The target was an ACB domain-containing protein from Malassezia, possibly a single domain of it.

Target sequence: MSDAQFQKAVEIIRNLPKNSPAKVTQAQQLKFYSLYKQATEGDCNTQRPGMLDLTGRAKWDAWNKVKGMSGEQAKKEYVDTFFEVFEPLKDDAEFAKYFEEIKNVA

Starting nanobody (VHH), numbered sequentially along the chain: QVQLQESGGGLVQPGGSLRLSCAASGDISSFFLMGWYRQSPGKQRELVATITSDGITAHVYSVKGRFTISRENAKNAWYLQMNSLKPEDTGVYYCHAGNFLFYKSWGQGTQVTVSS

This is the structural model for those sequences.
Amino acid sequence: MSDAQFQKAVEIIRNLPKNSPAKVTQAQQLKFYSLYKQATEGDCNTQRPGMLDLTGRAKWDAWNKVKGMSGEQAKKEYVDTFFEVFEPLKDDAEFAKYFEEIKNVA
Amino acid sequence: QVQLQESGGGLVQPGGSLRLSCAASGDISSFFLMGWYRQSPGKQRELVATITSDGITAHVYSVKGRFTISRENAKNAWYLQMNSLKPEDTGVYYCHAGNFLFYKSWGQGTQVTVSS
């Protein structure tokens, strides 16, 4: 398992083009978020956000659900999730390039 | 990227009503939270009301009972019905939408003025 593969996947998601054909569902977005937080910060150790912060509460709940997962496992699952979510775009020129970029870092 | 356009602002007397509209151009199916913020002269932009993709609403205390946020999925739009308007509600109102990752979008604002 390569930390470089994790970092590349994060970079790609952060910089997806505005008119990208990729459509990431809310559930998939929360999965990426929770695995990113678990990989980079470990177990959820903050207070649940207040009632008006609806986005923050959903994010916190997703992060708290992966409590106990190792950082190494979270990085692996993040990369696996990337390939699962974007599999329908594997033949798109841009996404084929992203897949090769992730696979080729060591 | 989703582009947001506000409409419905204007000048109204105290006690009056206005309905703000936010129309989205583009696919908002991946966004979780849509909402309205306002900025009064000399103050920071503040939250007014929010609505989730599944219809859960939240309103700040100062507008609860007077303002109602709603959405119309068929039109890619959400609304702020503002009743019993007060001079302190004067400001520029912005619509906002965001997802759980790094994407968010703001409108350019619409002026609401409550004055005699």

All structures and binding outcomes here are computer predictions, not measurements.

The Leu33Tyr + Thr52Val mutant of the binder was predicted to keep roughly the same affinity. Binder Leu33 in CDR1 and Thr52 in CDR2 had both rested against target Leu54. Valine kept that contact, while the larger tyrosine lay against target Thr55 instead. Elsewhere, CDR3 picked up contacts with target Val10, Phe32 and Tyr36, but the binder lost a salt bridge from Asp27 to target Lys23, a backbone hydrogen bond from Ser30 to target Gln29, and the packing of Gln1 on target Lys18. Gains and losses may have cancelled. The starting design remained the incumbent, the best design so far.

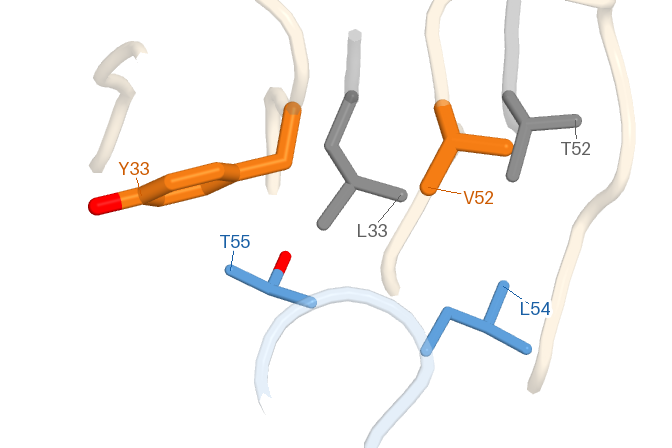
Leu33Tyr + Thr52Val beside target Leu54 and Thr55, with old side chains in gray, new ones in orange and target residues in blue. Dashes in these pictures mark polar contacts in a single prediction; the text goes by what most predictions agree on, which may be fewer bonds.

With Leu101Ile applied, predicted binding to the target was reduced. Binder Leu101, in CDR3, had packed against target Gln29. Isoleucine is just as large and similarly hydrophobic, but it branches closer to the backbone, which can change how a loop sits. The mutant could not be placed reliably on the target, so there were no new contacts to explain the decline, and it was set aside.

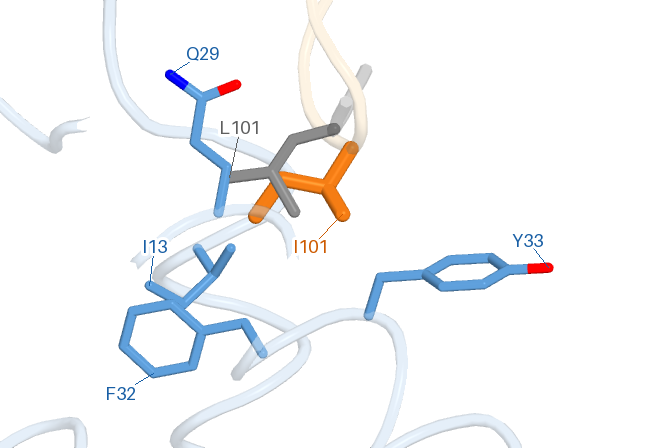
Leu101Ile with target Ile13, Gln29, Phe32 and Tyr33.

Leu101Ile + Lys104Glu improved the predicted affinity for the target. Where leucine had packed only on target Gln29, Ile101 also reached target Phe32 and Tyr33, aromatic partners well suited to a hydrophobic side chain. Next door, binder Phe102 left target Arg14 and settled against Leu16, Val24 and Gln29. Position 104, also in CDR3, made no lasting contact as either lysine or glutamate. Since isoleucine alone had been a setback, the charge reversal evidently mattered in this pairing, perhaps through loop conformation or longer-range electrostatics, although the contacts did not show how. This mutant became the incumbent.

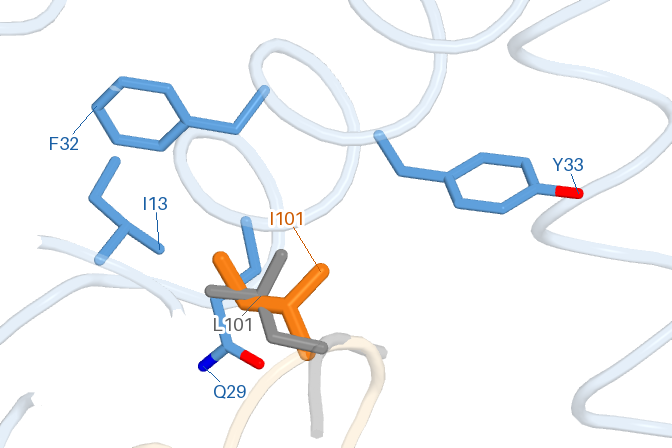
Leu101Ile with target Ile13, Gln29, Phe32 and Tyr33.

When Ile56Met was made in this binder, predicted binding went down sharply. Binder Ile56, in CDR2, had only grazed target Leu54, and the methionine mutant gave no trustworthy complex. A longer, more flexible side chain may have fitted poorly here, but so slight a contact did not account for so large a loss. Isoleucine was retained.

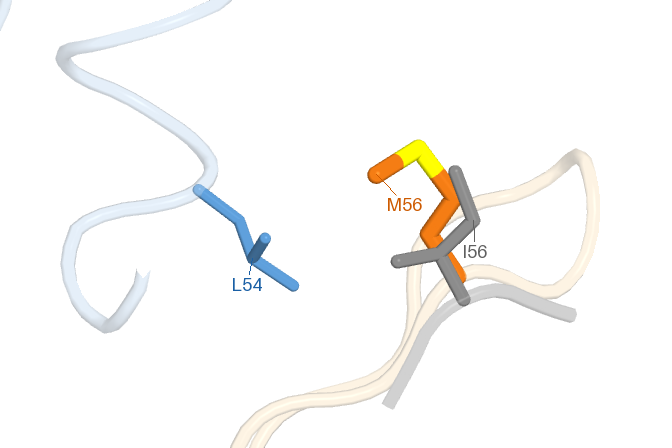
Ile56Met beside target Leu54.

Asn99Asp + Phe100Met was likely a major setback. In CDR3, binder Asn99 had lain against target Gln29. Phe100 had been a hub of the interface, packing on the helical target residues Gln26, Gln29, Leu30, Thr55, Ala58 and Lys59, with a backbone hydrogen bond to Gln29. The mutant had no dependable binding geometry and was dropped. Putting a charge at the interface and trading a rigid ring for a flexible chain were both plausible costs, and they could not be separated.

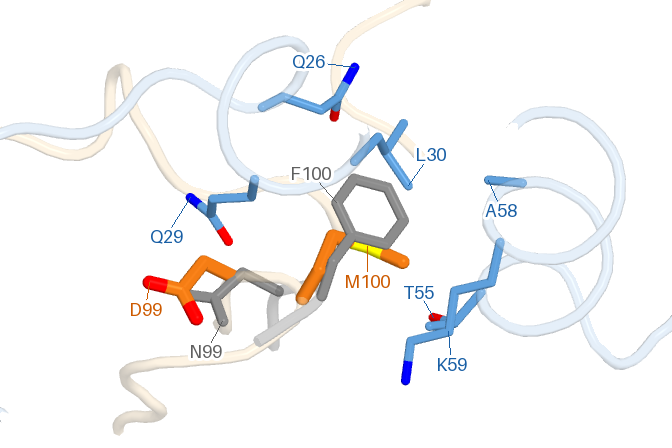
Asn99Asp + Phe100Met with target Gln26, Gln29, Leu30, Thr55, Ala58 and Lys59.

The Leu33Ser + Ile56Thr + Phe102Leu mutant lost affinity in the prediction. Binder Ser33 exchanged leucine's packing on target Leu54 for a hydrogen bond to target Thr55, and Thr56 brushed Leu54 as lightly as isoleucine had. The larger difference lay in CDR3. Binder Phe102 had covered target Ile13, Leu16, Val24 and Gln29, a mostly hydrophobic patch, whereas the smaller leucine found no consistent partner. That made the missing ring the leading suspect, though not a proven one. The incumbent stood.

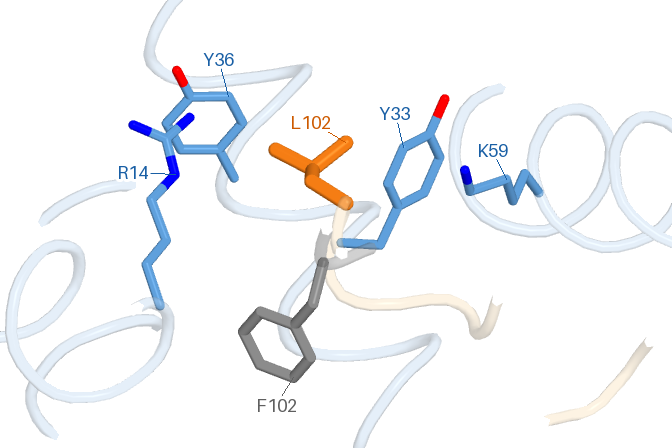
Phe102Leu, with the old binder laid onto the new pose, and target Arg14, Tyr33, Tyr36 and Lys59.

With Phe100Leu + Ile101Leu + Phe102Ile applied, binding was presumably much reduced. These neighbouring binder residues had together gripped target Gln29 and its surroundings, from Ile13 and Val24 through Phe32 and Tyr33 to Ala58 and Lys59. The replacements were all hydrophobic, yet the model could not settle on a complex. This suggested that size and shape mattered in CDR3 as well as hydrophobicity, without identifying which mutation did the damage. None was kept.

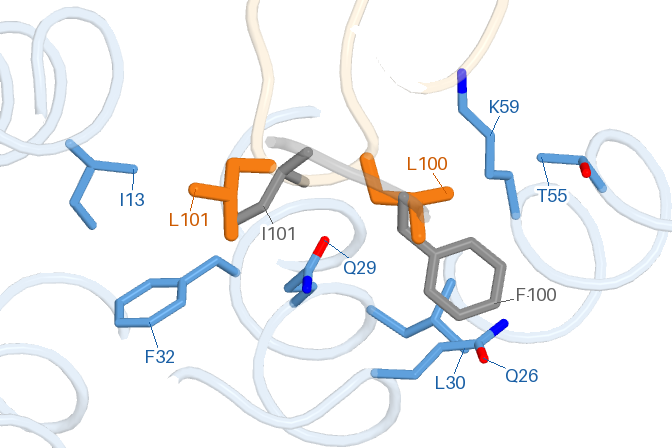
Phe100Leu + Ile101Leu with target Ile13, Gln26, Gln29, Leu30, Phe32, Thr55 and Lys59.

Asp27His + His59Met + Phe102Ile greatly weakened the computed affinity. Binder Asp27 in CDR1 and His59 in CDR2 had been marginal, just reaching target Lys23 and Leu52, respectively. Phe102 had been much more heavily engaged, so the loss of its ring was again a reasonable suspect, though removing a negative charge near a lysine might also have contributed. No reliable arrangement emerged to decide the matter, and the mutant was discarded.

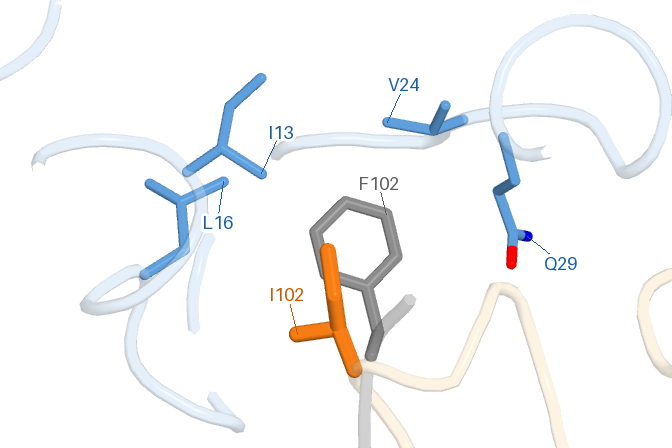
Phe102Ile, with the mutant laid onto the earlier design's pose, and target Ile13, Leu16, Val24 and Gln29.

When Ser29Arg + Phe31Tyr was introduced into CDR1, modelled binding fell steeply. Binder Ser29 had lightly touched target Gln26, and Phe31 had hydrogen-bonded to that residue through the backbone. Tyrosine could in principle make the same bond, so the old contacts offered little explanation, and the mutant's placement was too uncertain to read. A bulky, positive arginine may have been unwelcome near target Lys18 and Lys23. The incumbent was unchanged.

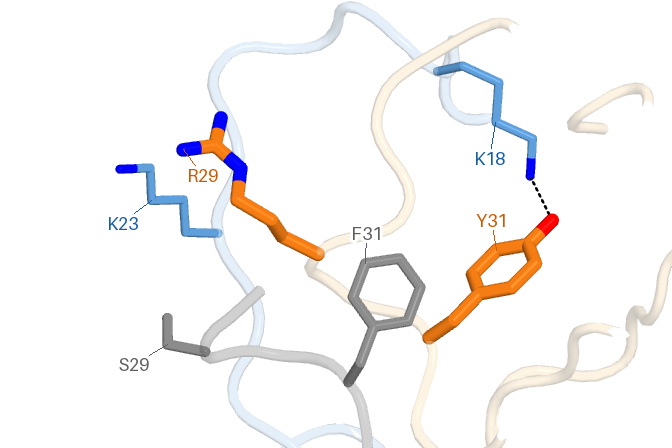
Ser29Arg + Phe31Tyr with target Lys18 and Lys23.

Ser53Ala was likely a large step backward. Binder Ser53, in CDR2, had formed a hydrogen bond with target Gln26. Alanine is essentially serine without the hydroxyl, and with that small deletion the model no longer found a convincing complex. Because the mutation was made alone, it gave fairly direct reason to think this hydrogen bond helped position the binder. Serine stayed.

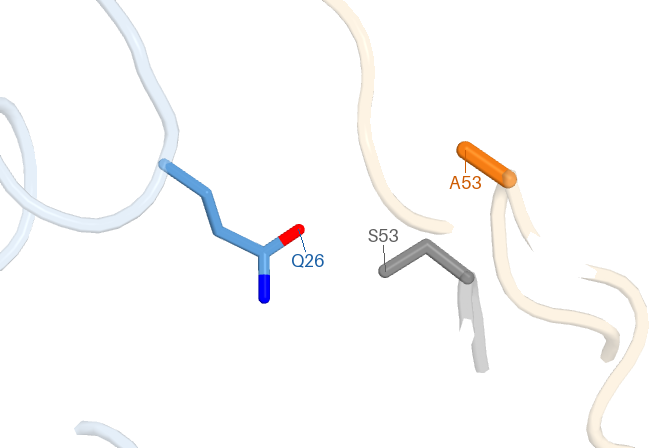
Ser53Ala beside target Gln26.

The Leu33Ser + Ile56Thr + Asn99Gln mutant was predicted to gain affinity. Binder Ser33 again hydrogen-bonded to target Thr55 instead of packing on Leu54, Thr56 remained in light contact with Leu54, and binder Thr50 now packed against that leucine. Gln99, one methylene longer than asparagine, turned simple packing on target Gln29 into a hydrogen bond. The extra reach probably suited this polar partner, although the gain belonged to the set as a whole. Ser33 and Thr56 had also been present in the weaker Phe102Leu mutant, which strengthened the case against that leucine. All three mutations were carried into the new incumbent.

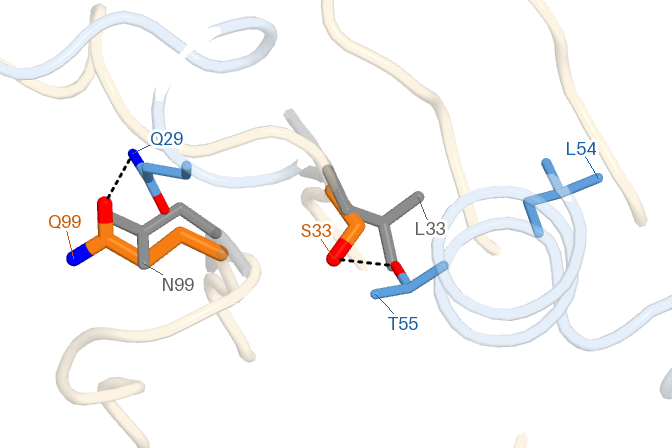
Leu33Ser + Asn99Gln with target Gln29, Leu54 and Thr55.

With Phe32Leu + Gln99Phe + Tyr103Asp applied, expected binding was severely reduced. Binder Phe32, in CDR1, had packed on target Gln26, Thr55 and Ala58, while in CDR3 Gln99 had bonded to target Gln29 and Tyr103 had lain against target Lys18. The mutations removed two rings and put a third where a hydrogen-bonding amide had been. Aspartate might have paired with the lysine, but no credible complex was obtained. Any of these changes could have been responsible, and all were rejected.

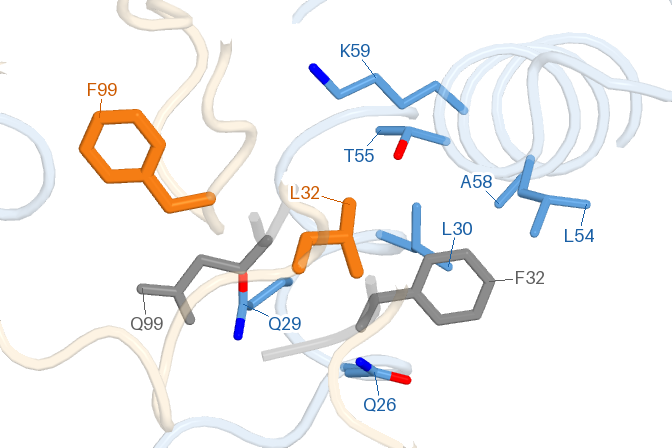
Phe32Leu + Gln99Phe with target Gln26, Gln29, Leu30, Leu54, Thr55, Ala58 and Lys59.

Phe32Leu + Phe102Trp + Tyr103Phe weakened predicted affinity by a wide margin. Binder position 32 again lost its ring beside target Gln26, Thr55 and Ala58, and position 103 lost its hydroxyl near target Lys18. Tryptophan kept position 102 aromatic but may have been too large for the patch around target Ile13, Leu16 and Val24. The mutant's orientation was unresolved, and with Phe32Leu shared between this mutant and the previous one, tryptophan could not be singled out. The incumbent held.

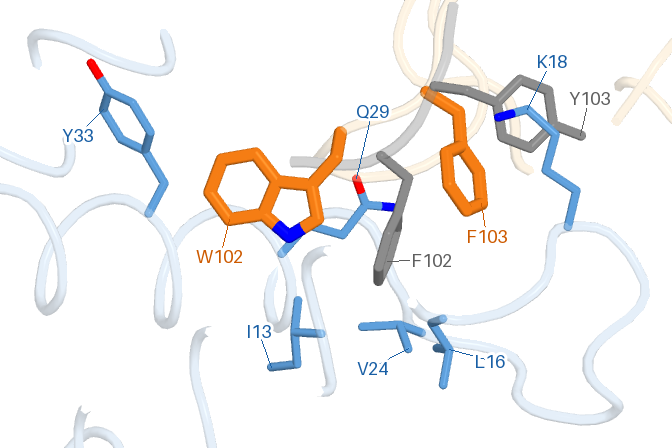
Phe102Trp + Tyr103Phe, with the mutant laid onto the earlier design's pose, and target Ile13, Leu16, Lys18, Val24, Gln29 and Tyr33.

When Thr56Val + Phe100Leu was made, predicted binding stayed about where it was. Binder Val56 packed on target Leu54, which threonine had only skimmed. Leu100 kept target Gln26, Gln29 and Leu30 and the backbone hydrogen bond to Gln29, but fell short of Thr55, Ala58 and Lys59. Binder Gln99 also lost its bond to Gln29, and Ile101 its contact with target Phe32. Better packing in CDR2 may have offset the thinner CDR3 interface. Leucine was thus tolerable at position 100 in this combination, but the mutant did not displace the incumbent.

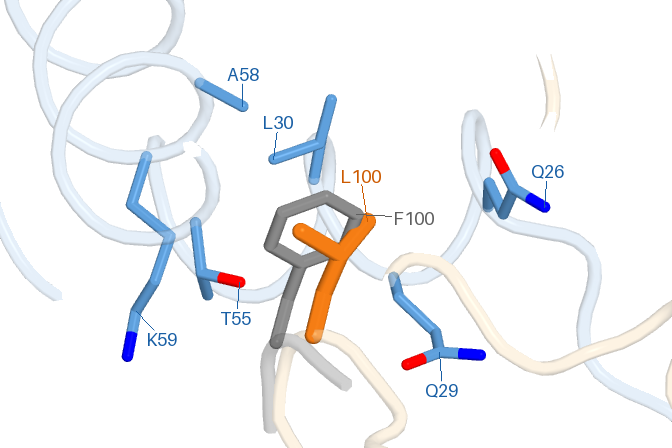
Phe100Leu with target Gln26, Gln29, Leu30, Thr55, Ala58 and Lys59.

Phe31Ile + Phe102Pro was likely a serious setback. Binder Phe31 had contributed a backbone hydrogen bond to target Gln26, and Phe102 its packing on target Ile13, Leu16, Val24 and Gln29. Proline both removes the aromatic ring and restricts the backbone, so it may have distorted CDR3, while the branched isoleucine could have disturbed CDR1. No well-defined complex was available to check either idea, and neither mutation was kept.

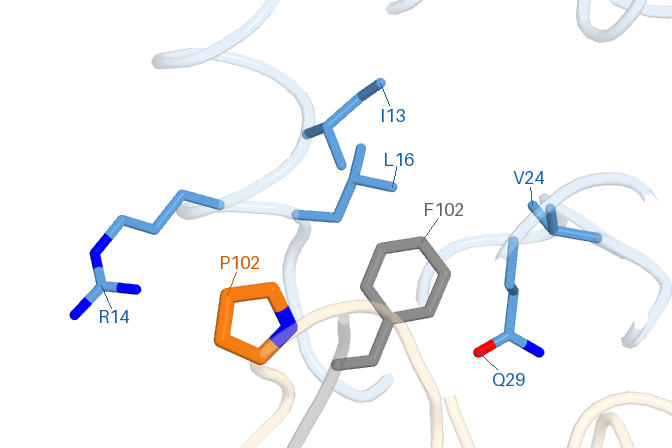
Phe102Pro with target Ile13, Arg14, Leu16, Val24 and Gln29.

The Thr52Val mutant gained a great deal of predicted affinity. Binder position 52 packed on target Leu54 both before and after, and the salt bridge from binder Asp27 to target Lys23 was lost, so new contacts did not explain the gain. Valine has nearly the shape of threonine, with a methyl in place of the hydroxyl, and probably offered the leucine a better, wholly nonpolar partner. The same mutation had brought no net benefit alongside Leu33Tyr in the starting design, so its value apparently depended on the residues around it. This mutant became the incumbent.

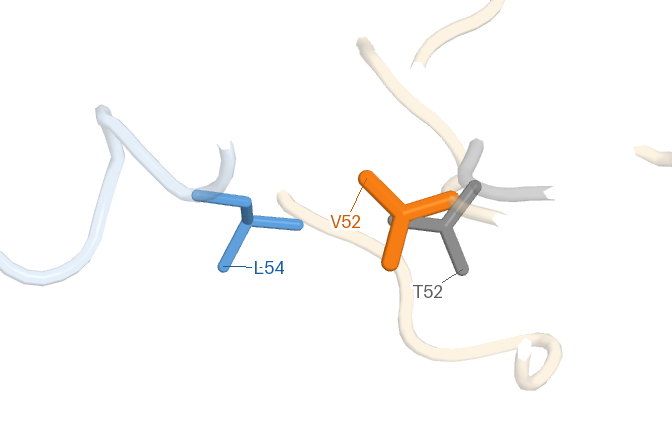
Thr52Val beside target Leu54.

The best design overall therefore carried Leu33Ser + Thr52Val + Ile56Thr + Asn99Gln + Leu101Ile + Lys104Glu. It was predicted to bind far better than the starting nanobody, with a confidently modelled interface.

Final sequence: QVQLQESGGGLVQPGGSLRLSCAASGDISSFFSMGWYRQSPGKQRELVATIVSDGTTAHVYSVKGRFTISRENAKNAWYLQMNSLKPEDTGVYYCHAGQFIFYESWGQGTQVTVSS

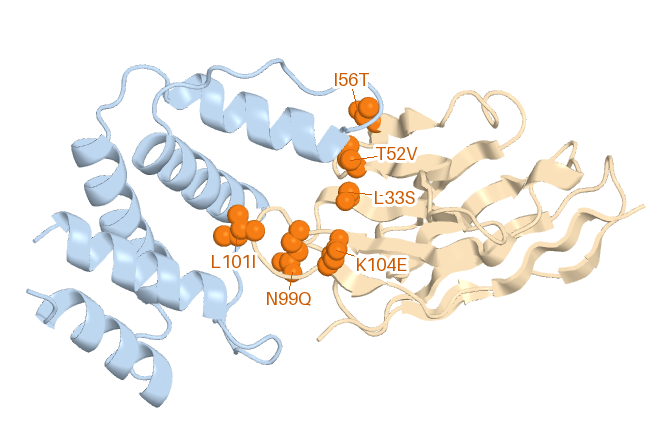
The whole final complex, with the target in pale blue, the binder in pale orange and the side chains that differ from the start as orange spheres.

The predictions favored a binder that gave the target's Gln26 and Gln29 hydrogen-bonding partners and surrounded them with hydrophobic packing. Target Gln26 took the hydroxyl of binder Ser53 and backbone bonds from binder positions 29 and 31. Target Gln29 took the amide of binder Gln99 and backbone bonds from positions 30, 100 and 101. Around them, the preferred binder residues were Phe32 and Phe100 toward target Thr55 and Ala58, Ile101 against target Phe32 and Tyr33, and Phe102 on target Ile13, Leu16 and Val24, with Tyr103 beside target Lys18. Ile101 was favored only once Glu104 accompanied it. Target Leu54 was best served by compact side chains, above all binder Val52, supported by Thr50, Thr56 and Ala58, with a small serine at binder position 33.

The clearest changes to avoid, on these predictions, were removing the Ser53 hydroxyl and placing methionine at position 56. Every mutant that replaced binder Phe102, Phe32 or Phe31 also fared worse, though always in company with other mutations. By contrast, the predictions tolerated leucine at position 100 when paired with Val56, and did not require the peripheral salt bridge to target Lys23.